The target was the sulfur reduction protein DsrE from Bacillota.

Target sequence: MRRYQVLFHINETAKWTALLSNVSNLLGDLAEEGIAIEVVANGPAVIGYLPGEGEVEALAAMAALAERQVDFVACGNSLRARQIQPTALPDWVRVVPAAITELVKGQAKGYIYIKL

Starting nanobody, numbered sequentially along the chain: QVQLVESGGGLVQAGGSLRLSCAASGRTFSIYSFGWFRQAPGKEREFVAAIEAKFEDTYYADSVKGRFTISRDNAKNTVYLQMNSLKPEDTAVYYCAANRVYSRDVGSPSEYNYWGQGTQVTVSS

Predicted complex (target, then binder):
């Protein structure tokens, strides 16, 4: 069914707005061909998932994209380093032990890697 | 946010097979990792098998490797445990468990936030 599989990688909080715009465009452009999109955040970028810490508009955009099957992922190591409990994140964020491993596994499955 | 209901347990003779099902309800089945655990009377709950979300890597306890297979069907929101070559030692209540916070310690019950009620499997000699 889906023809394209894409990993977006973000590790800078300032890149969220641009990333989300590109995700939205790509999802719209390739809807008929079928596309699976995963967003992997590590380092400081995991803060963007926190209610009250990230920008209100960005978090609302993420939630809307998650309803459209975009998979949002946080690095567990990055959360631990910042003393962020995984339960503090919205219920649509998946937490993996390490972002680098998720990125490797996704690319091994044929996901296209994009970092802005 | 996810509710789990197991089915497919029963009585089977040694050497036989059973397939357990775990029906999941709620949003976003596809982002959950799932595990099967079992508990025999007087024993602690022990790990049987796990399957990750997304890339679906699988993990098994040594005691079941080669005999049991975990799988998931995201279209049906269901996780399966195919149990072959059953032994009396496999007799237990089998529980389905889920989490969306994946840990490398997939064998620890404390890493799973959602649990089913269990289904009895009894293997007779």
């Amino acid at each position: 069914m889906r023809r394209y599989q894409v990993l977006f990688h973000i590790n800078e909080t300032a890149k969220w707005t641009a990333l989300l715009s590109n995700v939205s465009n790509l999802l719209g452009d390739l809807a008929e061909e079928g596309i699976a999109i995963e967003v992997v955040a590590n380092g400081p970028a995991v803060i963007g998932y926190l209610p009250g810490e990230g920008e209100v508009e960005a978090l609302a955009a993420m939630a809307a994209l998650a309803e459209r099957q975009v998979d949002f992922v946080a690095c567990g190591n990055s959360l631990r380093a910042r003393q962020i409990q995984p339960t503090a994140l919205p219920d649509w964020v998946r937490v993996v032990p390490a972002a680098i491993t998720e990125l490797v596994k996704g690319q091994a499955k044929g996901y296209i890697y994009i970092k802005l | 946010q996810v509710q789990l209901v197991e089915s497919g347990g029963g009585l089977v003779q040694a050497g036989g097979s059973l397939r357990l099902s775990c029906a999941a309800s709620g949003r976003t089945f596809s982002i959950y990792s799932f595990g099967w655990f079992r508990q025999a009377p007087g024993k602690e709950r022990e790990f049987v098998a796990a399957i990750e979300a997304k890339f679906e890597d699988t993990y098994y306890a040594d005691s079941v490797k080669g005999r049991f297979t975990i799988s998931r069907d995201n279209a049906k929101n269901t996780v399966y445990l195919q149990m072959n070559s059953l032994k009396p030692e496999d007799t237990a209540v089998y529980y389905c468990a889920a989490n969306r916070v994946y840990s490398r310690d997939v064998g620890s019950p404390s890493e799973y936030n959602y649990w089913g009620q269990g289904t009895q499997v009894t293997v007779s000699s």

All structures and effects on binding described here were predicted by computer rather than measured in a laboratory.

The first mutant carried p.Asp57Arg, in the binder's CDR2, and was predicted to be deleterious. Asp57 had formed a salt bridge with Lys105 on a target helix. With arginine, the complex could not be modelled reliably, so there were no new contacts to inspect and the cause remained uncertain. The starting design stayed in place.

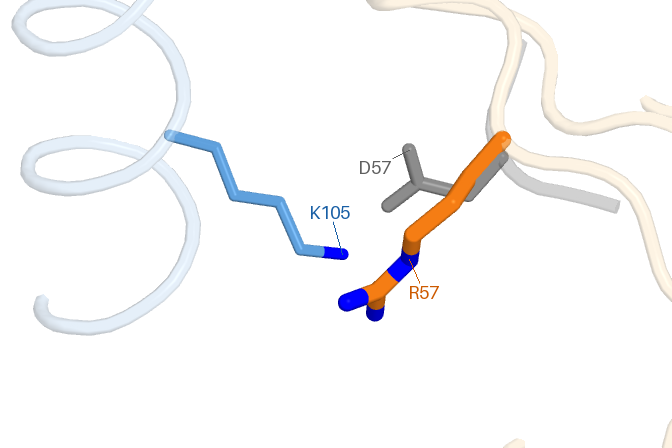
The site of p.Asp57Arg near target Lys105, with the old side chain in gray, the new one in orange and target residues in blue. The close-ups each come from a single predicted structure, whose polar contacts are dashed; some don't hold up in repeat predictions, and the text doesn't count them.

In CDR1, p.Ser30Trp was expected to enhance affinity. The serine had made no consistent contact, and the much larger tryptophan only grazed target Ala66 and Asp71. Elsewhere, binder Asp57 gained a salt bridge to target Lys109, so the benefit may have been partly indirect. This became the best design so far.

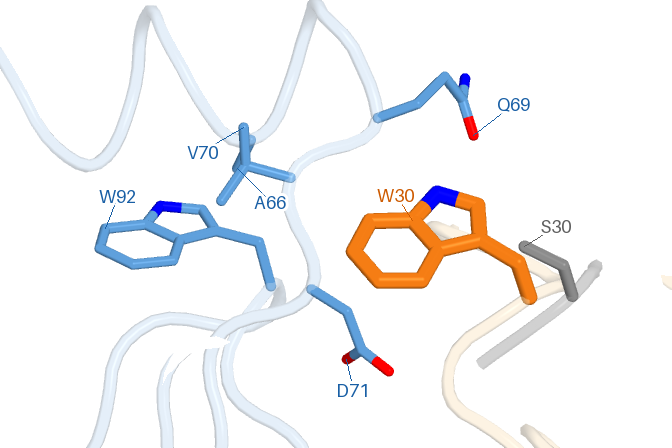
The p.Ser30Trp mutation beside target Ala66, Gln69, Asp71 and Trp92.

Next came p.Phe55Met in CDR2, which was expected to reduce affinity. The phenylalanine ring had rested against target Glu102, Lys105, Gly106, Lys109 and Tyr111, a patch where a helix meets a loop. Methionine gave up Glu102 and Lys105, and neighbouring binder Lys54 lost its salt bridges to target Glu38 and Asp71. In this background, the flexible side chain seemed to support the loop less well.

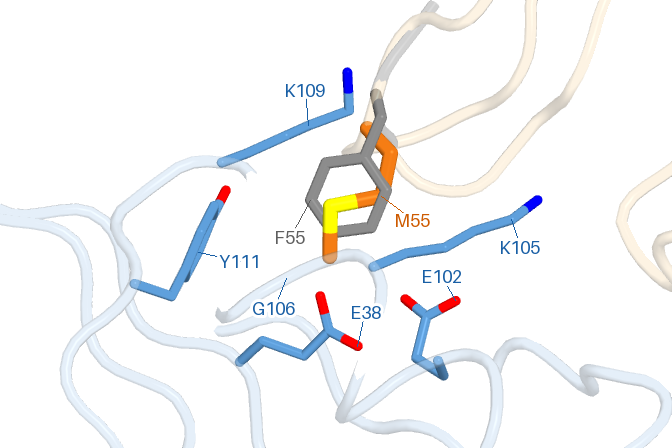
The p.Phe55Met mutation among target Glu102, Lys105, Gly106, Lys109 and Tyr111.

At the same position, p.Phe55Ile was predicted to be strongly deleterious. No dependable binding arrangement emerged. Isoleucine is hydrophobic, but it branches close to the backbone and probably could not cover the patch as the flat ring had. Phe55 was retained.

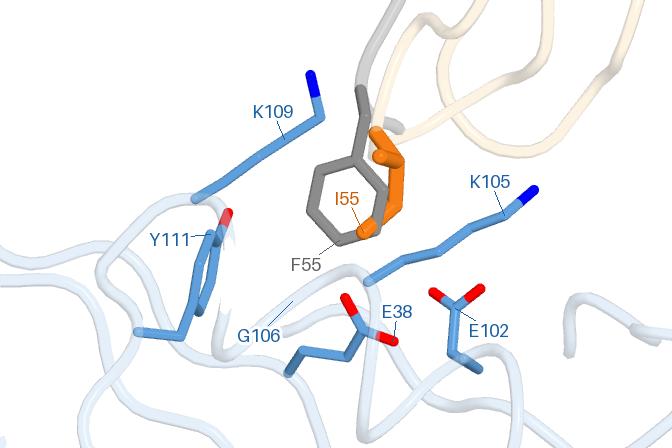
The site of p.Phe55Ile, with target Glu102, Lys105, Gly106, Lys109 and Tyr111.

A double mutant, p.Glu52Gln in CDR2 with p.Arg104His in CDR3, was expected to reduce affinity. Binder Glu52 had paired its charge with target Lys105, whereas glutamine offered only a hydrogen bond. Arginine and histidine at 104 both just brushed the target around Pro97, and binder Asp57 lost its bridge to Lys109. Weaker charge pairing was a plausible cause, but the mutations were not tested separately.

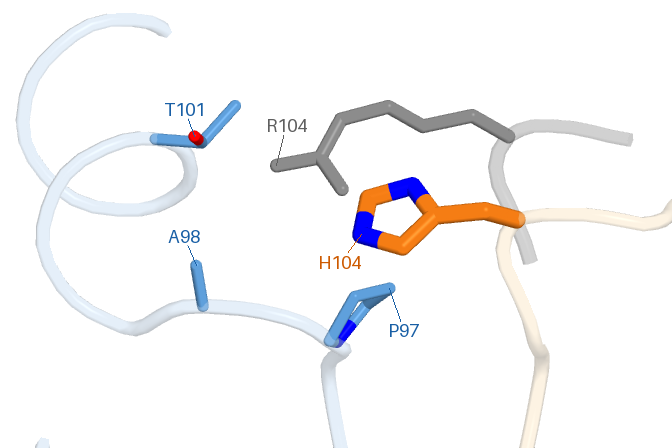
The p.Arg104His mutation near target Pro97, Ala98 and Thr101.

The CDR3 mutation p.Tyr102Glu was predicted to be beneficial. Tyrosine had lain against target Val96 and Pro97. Glutamate kept the Val96 contact, formed a salt bridge with Arg94 on the same target strand, and hydrogen-bonded backbone to backbone with Val95. These interactions apparently outweighed its closeness to the target's own Glu102, a like charge. The best design so far now carried Trp30 and Glu102.

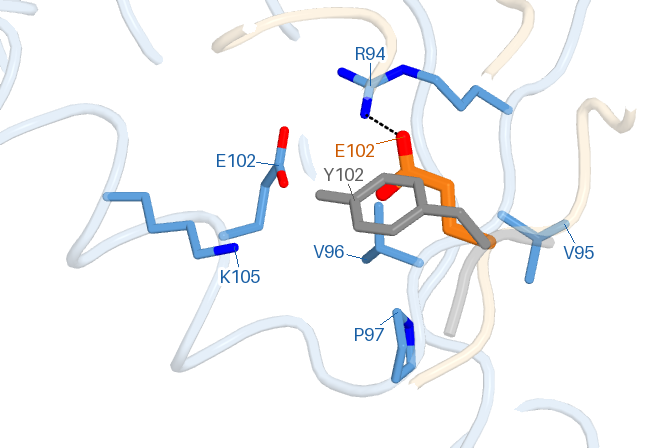
The p.Tyr102Glu mutation beside target Arg94, Val95, Val96, Pro97 and Glu102.

With p.Ala53Trp in CDR2, the expectation was reduced affinity. Alanine had only skimmed target Arg94, and tryptophan pressed against it, while binder Trp30 lost a contact it had acquired with target Gln69. The contacts did not clearly explain the decline, but added bulk evidently did not guarantee a gain, and alanine stayed.

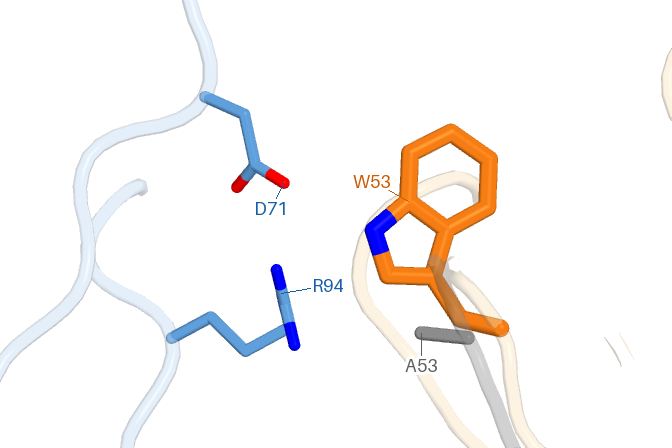
The p.Ala53Trp mutation near target Asp71 and Arg94.

Combining p.Phe55Val with p.Arg100Leu was expected to reduce affinity sharply. The complex could no longer be placed with any certainty. Besides the Phe55 ring, this mutant removed a CDR3 arginine that had hydrogen-bonded to the target backbone at Leu89, Pro90 and Val93, which a leucine side chain cannot do. Either change could have been responsible.

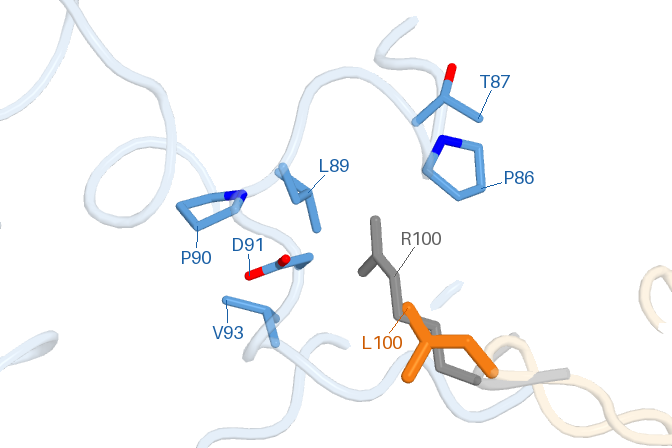
The site of p.Arg100Leu, with target Pro86, Leu89, Pro90, Asp91 and Val93.

The CDR1 pair p.Trp30Ser and p.Ile31Lys was predicted to be deleterious. Restoring serine removed the contact with target Gln69. Isoleucine had nestled against target Trp92 and Arg94; lysine kept Trp92 and bridged to Asp71, but no longer lay against Arg94. The new salt bridge did not rescue a mutant that also undid an earlier improvement, so Trp30 and Ile31 remained.

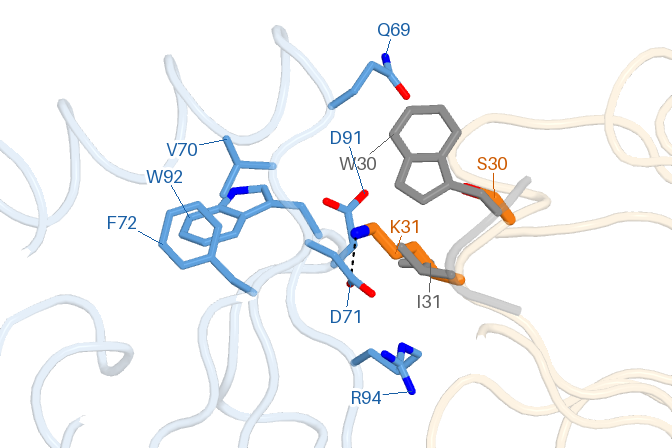
The p.Trp30Ser and p.Ile31Lys mutations near target Gln69, Asp71, Trp92 and Arg94.

A large reduction in affinity was expected from p.Phe55Ser. In place of the ring's broad footprint, the small polar side chain made only glancing contact with target Lys109. Binder Glu52 and Asp57 also lost their salt bridges to target Lys105, suggesting that the ring helped position the surrounding loop.

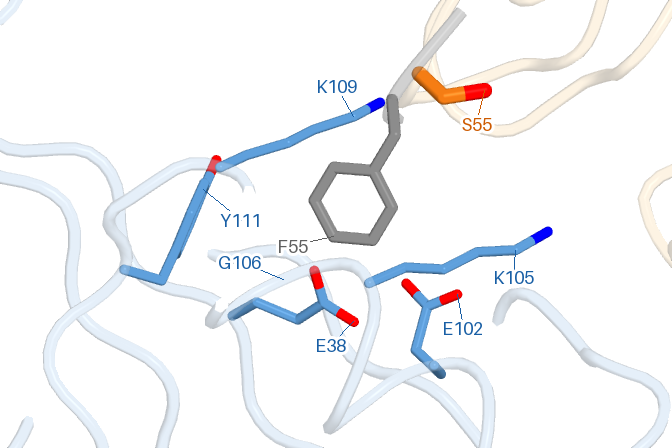
The p.Phe55Ser mutation facing target Glu102, Lys105, Gly106, Lys109 and Tyr111.

The mutation p.Phe55Met then returned, on the design now containing Glu102, and was predicted to be neutral. This time methionine held target Glu102, Lys105, Gly106 and Lys109, giving up only Tyr111. A long, unbranched hydrophobic side chain could apparently stand in for the ring in some backgrounds. It offered no advantage, however, and was not adopted.

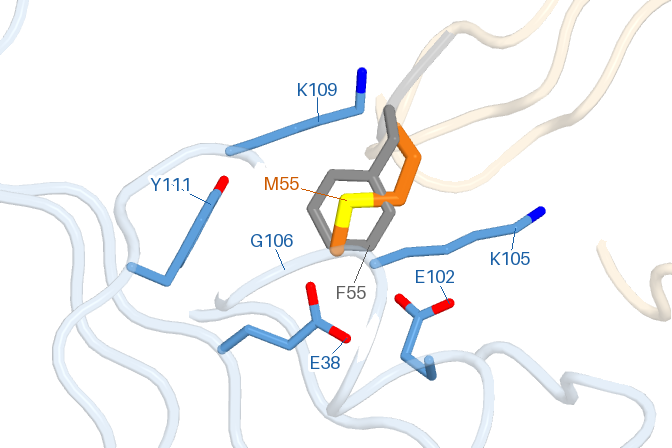
The p.Phe55Met mutation in the Glu102 background, among target Glu102, Lys105, Gly106, Lys109 and Tyr111.

Affinity was expected to stay about the same with p.Asp57Lys. The salt bridge to target Lys105 disappeared, and the new lysine found no lasting partner. That bridge therefore seemed dispensable here, and charge reversal alone could not account for the earlier result with arginine. Asp57 stayed.

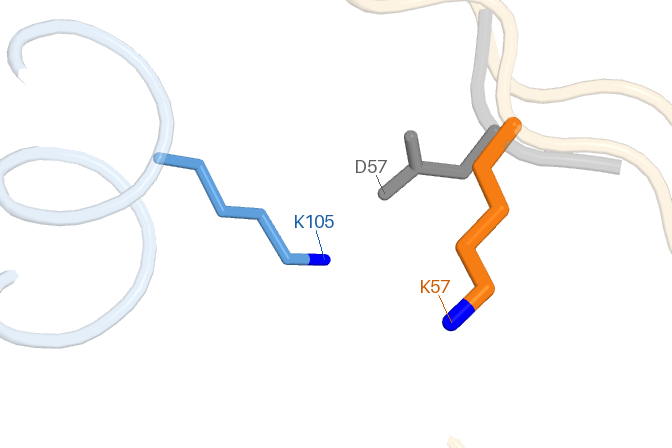
The p.Asp57Lys mutation near target Lys105.

In CDR3, p.Arg104Tyr was predicted to be neutral. Tyrosine preserved the arginine's contact with target Pro97 and added contact and a hydrogen bond with Thr101. Meanwhile, binder Lys54 slipped away from target Glu38 and Tyr111. Gains and losses may have cancelled, and the best design so far was unchanged.

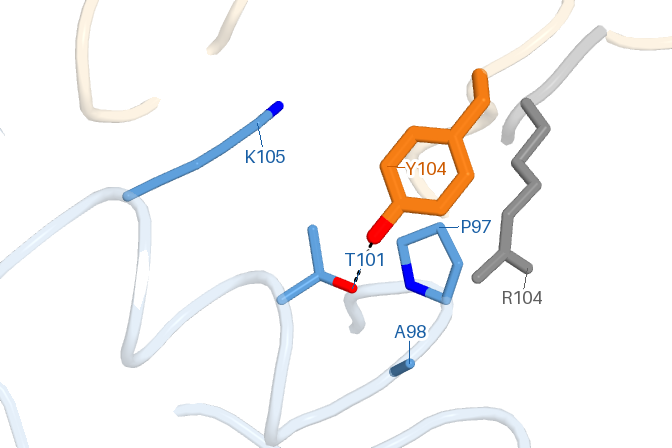
The p.Arg104Tyr mutation beside target Pro97, Ala98 and Thr101.

Together, p.Lys54Ser and p.Arg100Tyr were expected to enhance affinity greatly. Binder Lys54 had bridged to target Asp71 but also lay against the positively charged Arg94. Serine instead hydrogen-bonded to target Arg94 and Glu102. At position 100, tyrosine exchanged the arginine's hydrogen bonds to Leu89, Pro90 and Val93 for one to the backbone of Pro86. It also leaned against Pro86 and Arg94 and kept the backbone pairing with Val95.

Binder Thr28 gained contacts with target Asp91 and Trp92 as well. Removing positive charges from around Arg94 may have helped, although neither mutation could be credited alone. Both were carried forward in the new best design so far.

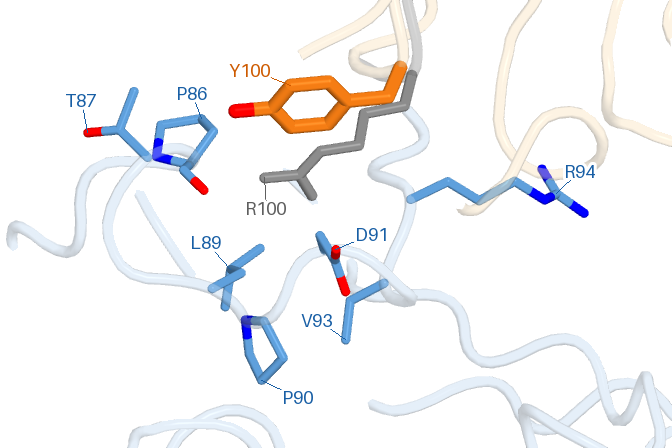
The p.Arg100Tyr mutation among target Pro86, Leu89, Pro90, Val93 and Arg94.

The combination of p.Thr28Arg and p.Asp57Glu was predicted to be neutral. In CDR1, arginine replaced threonine's hydrogen bond to the target Asp91 backbone with salt bridges to Glu67 and Asp91, but binder Arg27 lost its own bridge to Asp91. Glutamate at 57 retained the aspartate's bridges to target Lys105 and Lys109. Much of this looked like an exchange of equivalent interactions, and neither mutation was kept.

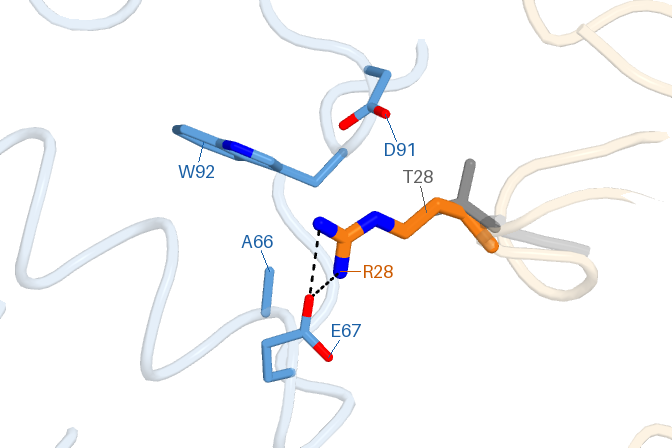
The p.Thr28Arg mutation near target Glu67, Asp91 and Trp92.

For p.Val101Pro in CDR3, the prediction was deleterious. Proline sat against target Pro86 and Val95 just as valine had, but adjacent binder Tyr100 lost its backbone hydrogen bond with Val95. Proline restricts backbone geometry, and it probably disturbed the alignment of CDR3 along the target strand. Valine stayed.

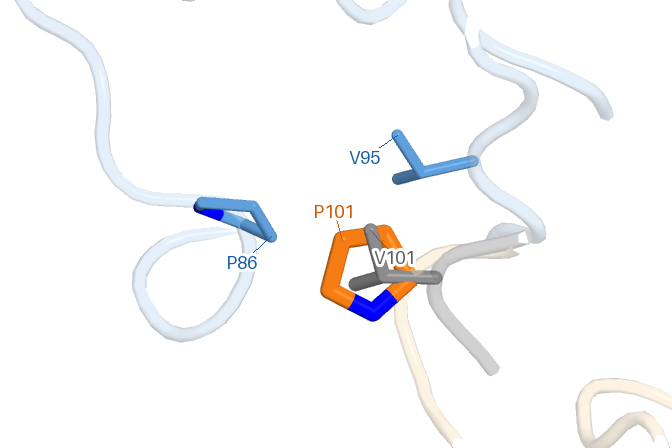
The p.Val101Pro mutation against target Pro86 and Val95.

Restoring the original CDR3 residues with p.Tyr100Arg and p.Glu102Tyr was expected to reduce affinity substantially. Arginine recovered its hydrogen bonds to the target backbone at Leu89, Pro90 and Val93, but the contacts with Pro86 and Arg94 and that position's pairing with Val95 were gone. Tyrosine at 102 touched Pro97 and gave up the salt bridge to Arg94. Since Ser54 was still present, this supported the joint value of Tyr100 and Glu102 without separating their contributions.

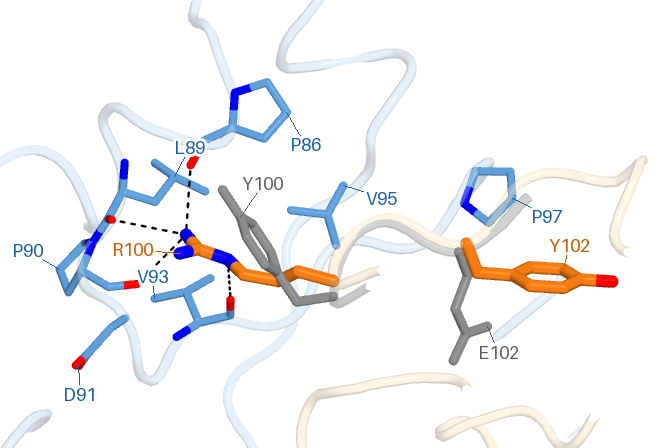
The p.Tyr100Arg and p.Glu102Tyr mutations along target Pro86, Leu89, Pro90, Val93, Val95 and Pro97.

Back in CDR2, p.Phe55Arg was predicted to be highly deleterious. Arginine still lay against target Gly106, Lys109 and Tyr111 and formed salt bridges with Glu38 and Glu102, but it brought a positive charge close to Arg94. Binder Ser54 lost its hydrogen bond to target Glu102, and Asp57 its bridge to Lys105. The new charge pairs seemed a poor substitute for the hydrophobic ring, which was retained.

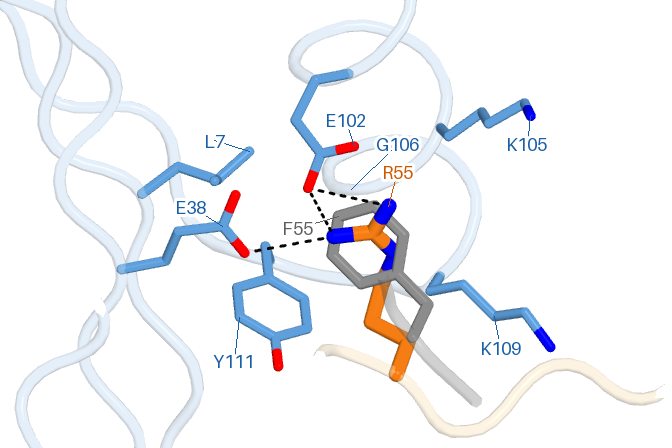
The p.Phe55Arg mutation among target Glu38, Glu102, Lys105, Gly106, Lys109 and Tyr111.

The best design overall carried p.Ser30Trp, p.Lys54Ser, p.Arg100Tyr and p.Tyr102Glu. Its interface was modelled with confidence, and it was expected to have much greater affinity than the starting nanobody.

Final sequence: QVQLVESGGGLVQAGGSLRLSCAASGRTFWIYSFGWFRQAPGKEREFVAAIEASFEDTYYADSVKGRFTISRDNAKNTVYLQMNSLKPEDTAVYYCAANYVESRDVGSPSEYNYWGQGTQVTVSS

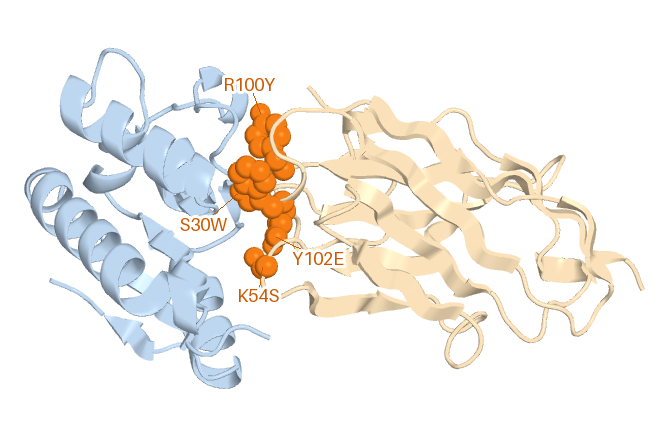
The whole final complex, with the target in pale blue, the binder in pale orange and the side chains that differ from the start as orange spheres.

Taken together, the predictions favored a binder organized around the target strand carrying Arg94 and Val95. In CDR3, that meant an aromatic Tyr100 reaching target Pro86, a hydrophobic Val101 that left the backbone free to pair with Val95, and an acidic Glu102 facing Arg94. In CDR2, they favored a small Ala53 and, alongside Tyr100, a small polar Ser54. Position 55 needed broad hydrophobic coverage of the patch around target Gly106, which phenylalanine supplied most dependably.

Around this core, the favored design paired Glu52 with target Lys105, Arg27 with target Glu67 and Asp91, and Ile31 with target Trp92. Tryptophan was preferred to serine at 30, although its final contacts did not reveal why. Positions 28, 57 and 104 tolerated some substitutions without gain.

The predictions argued against small, beta-branched or positively charged residues at 55, tryptophan at 53, arginine at 57 and proline at 101. They also suggested caution with positive charge near target Arg94, and with extra salt bridges gained at the expense of a close fit.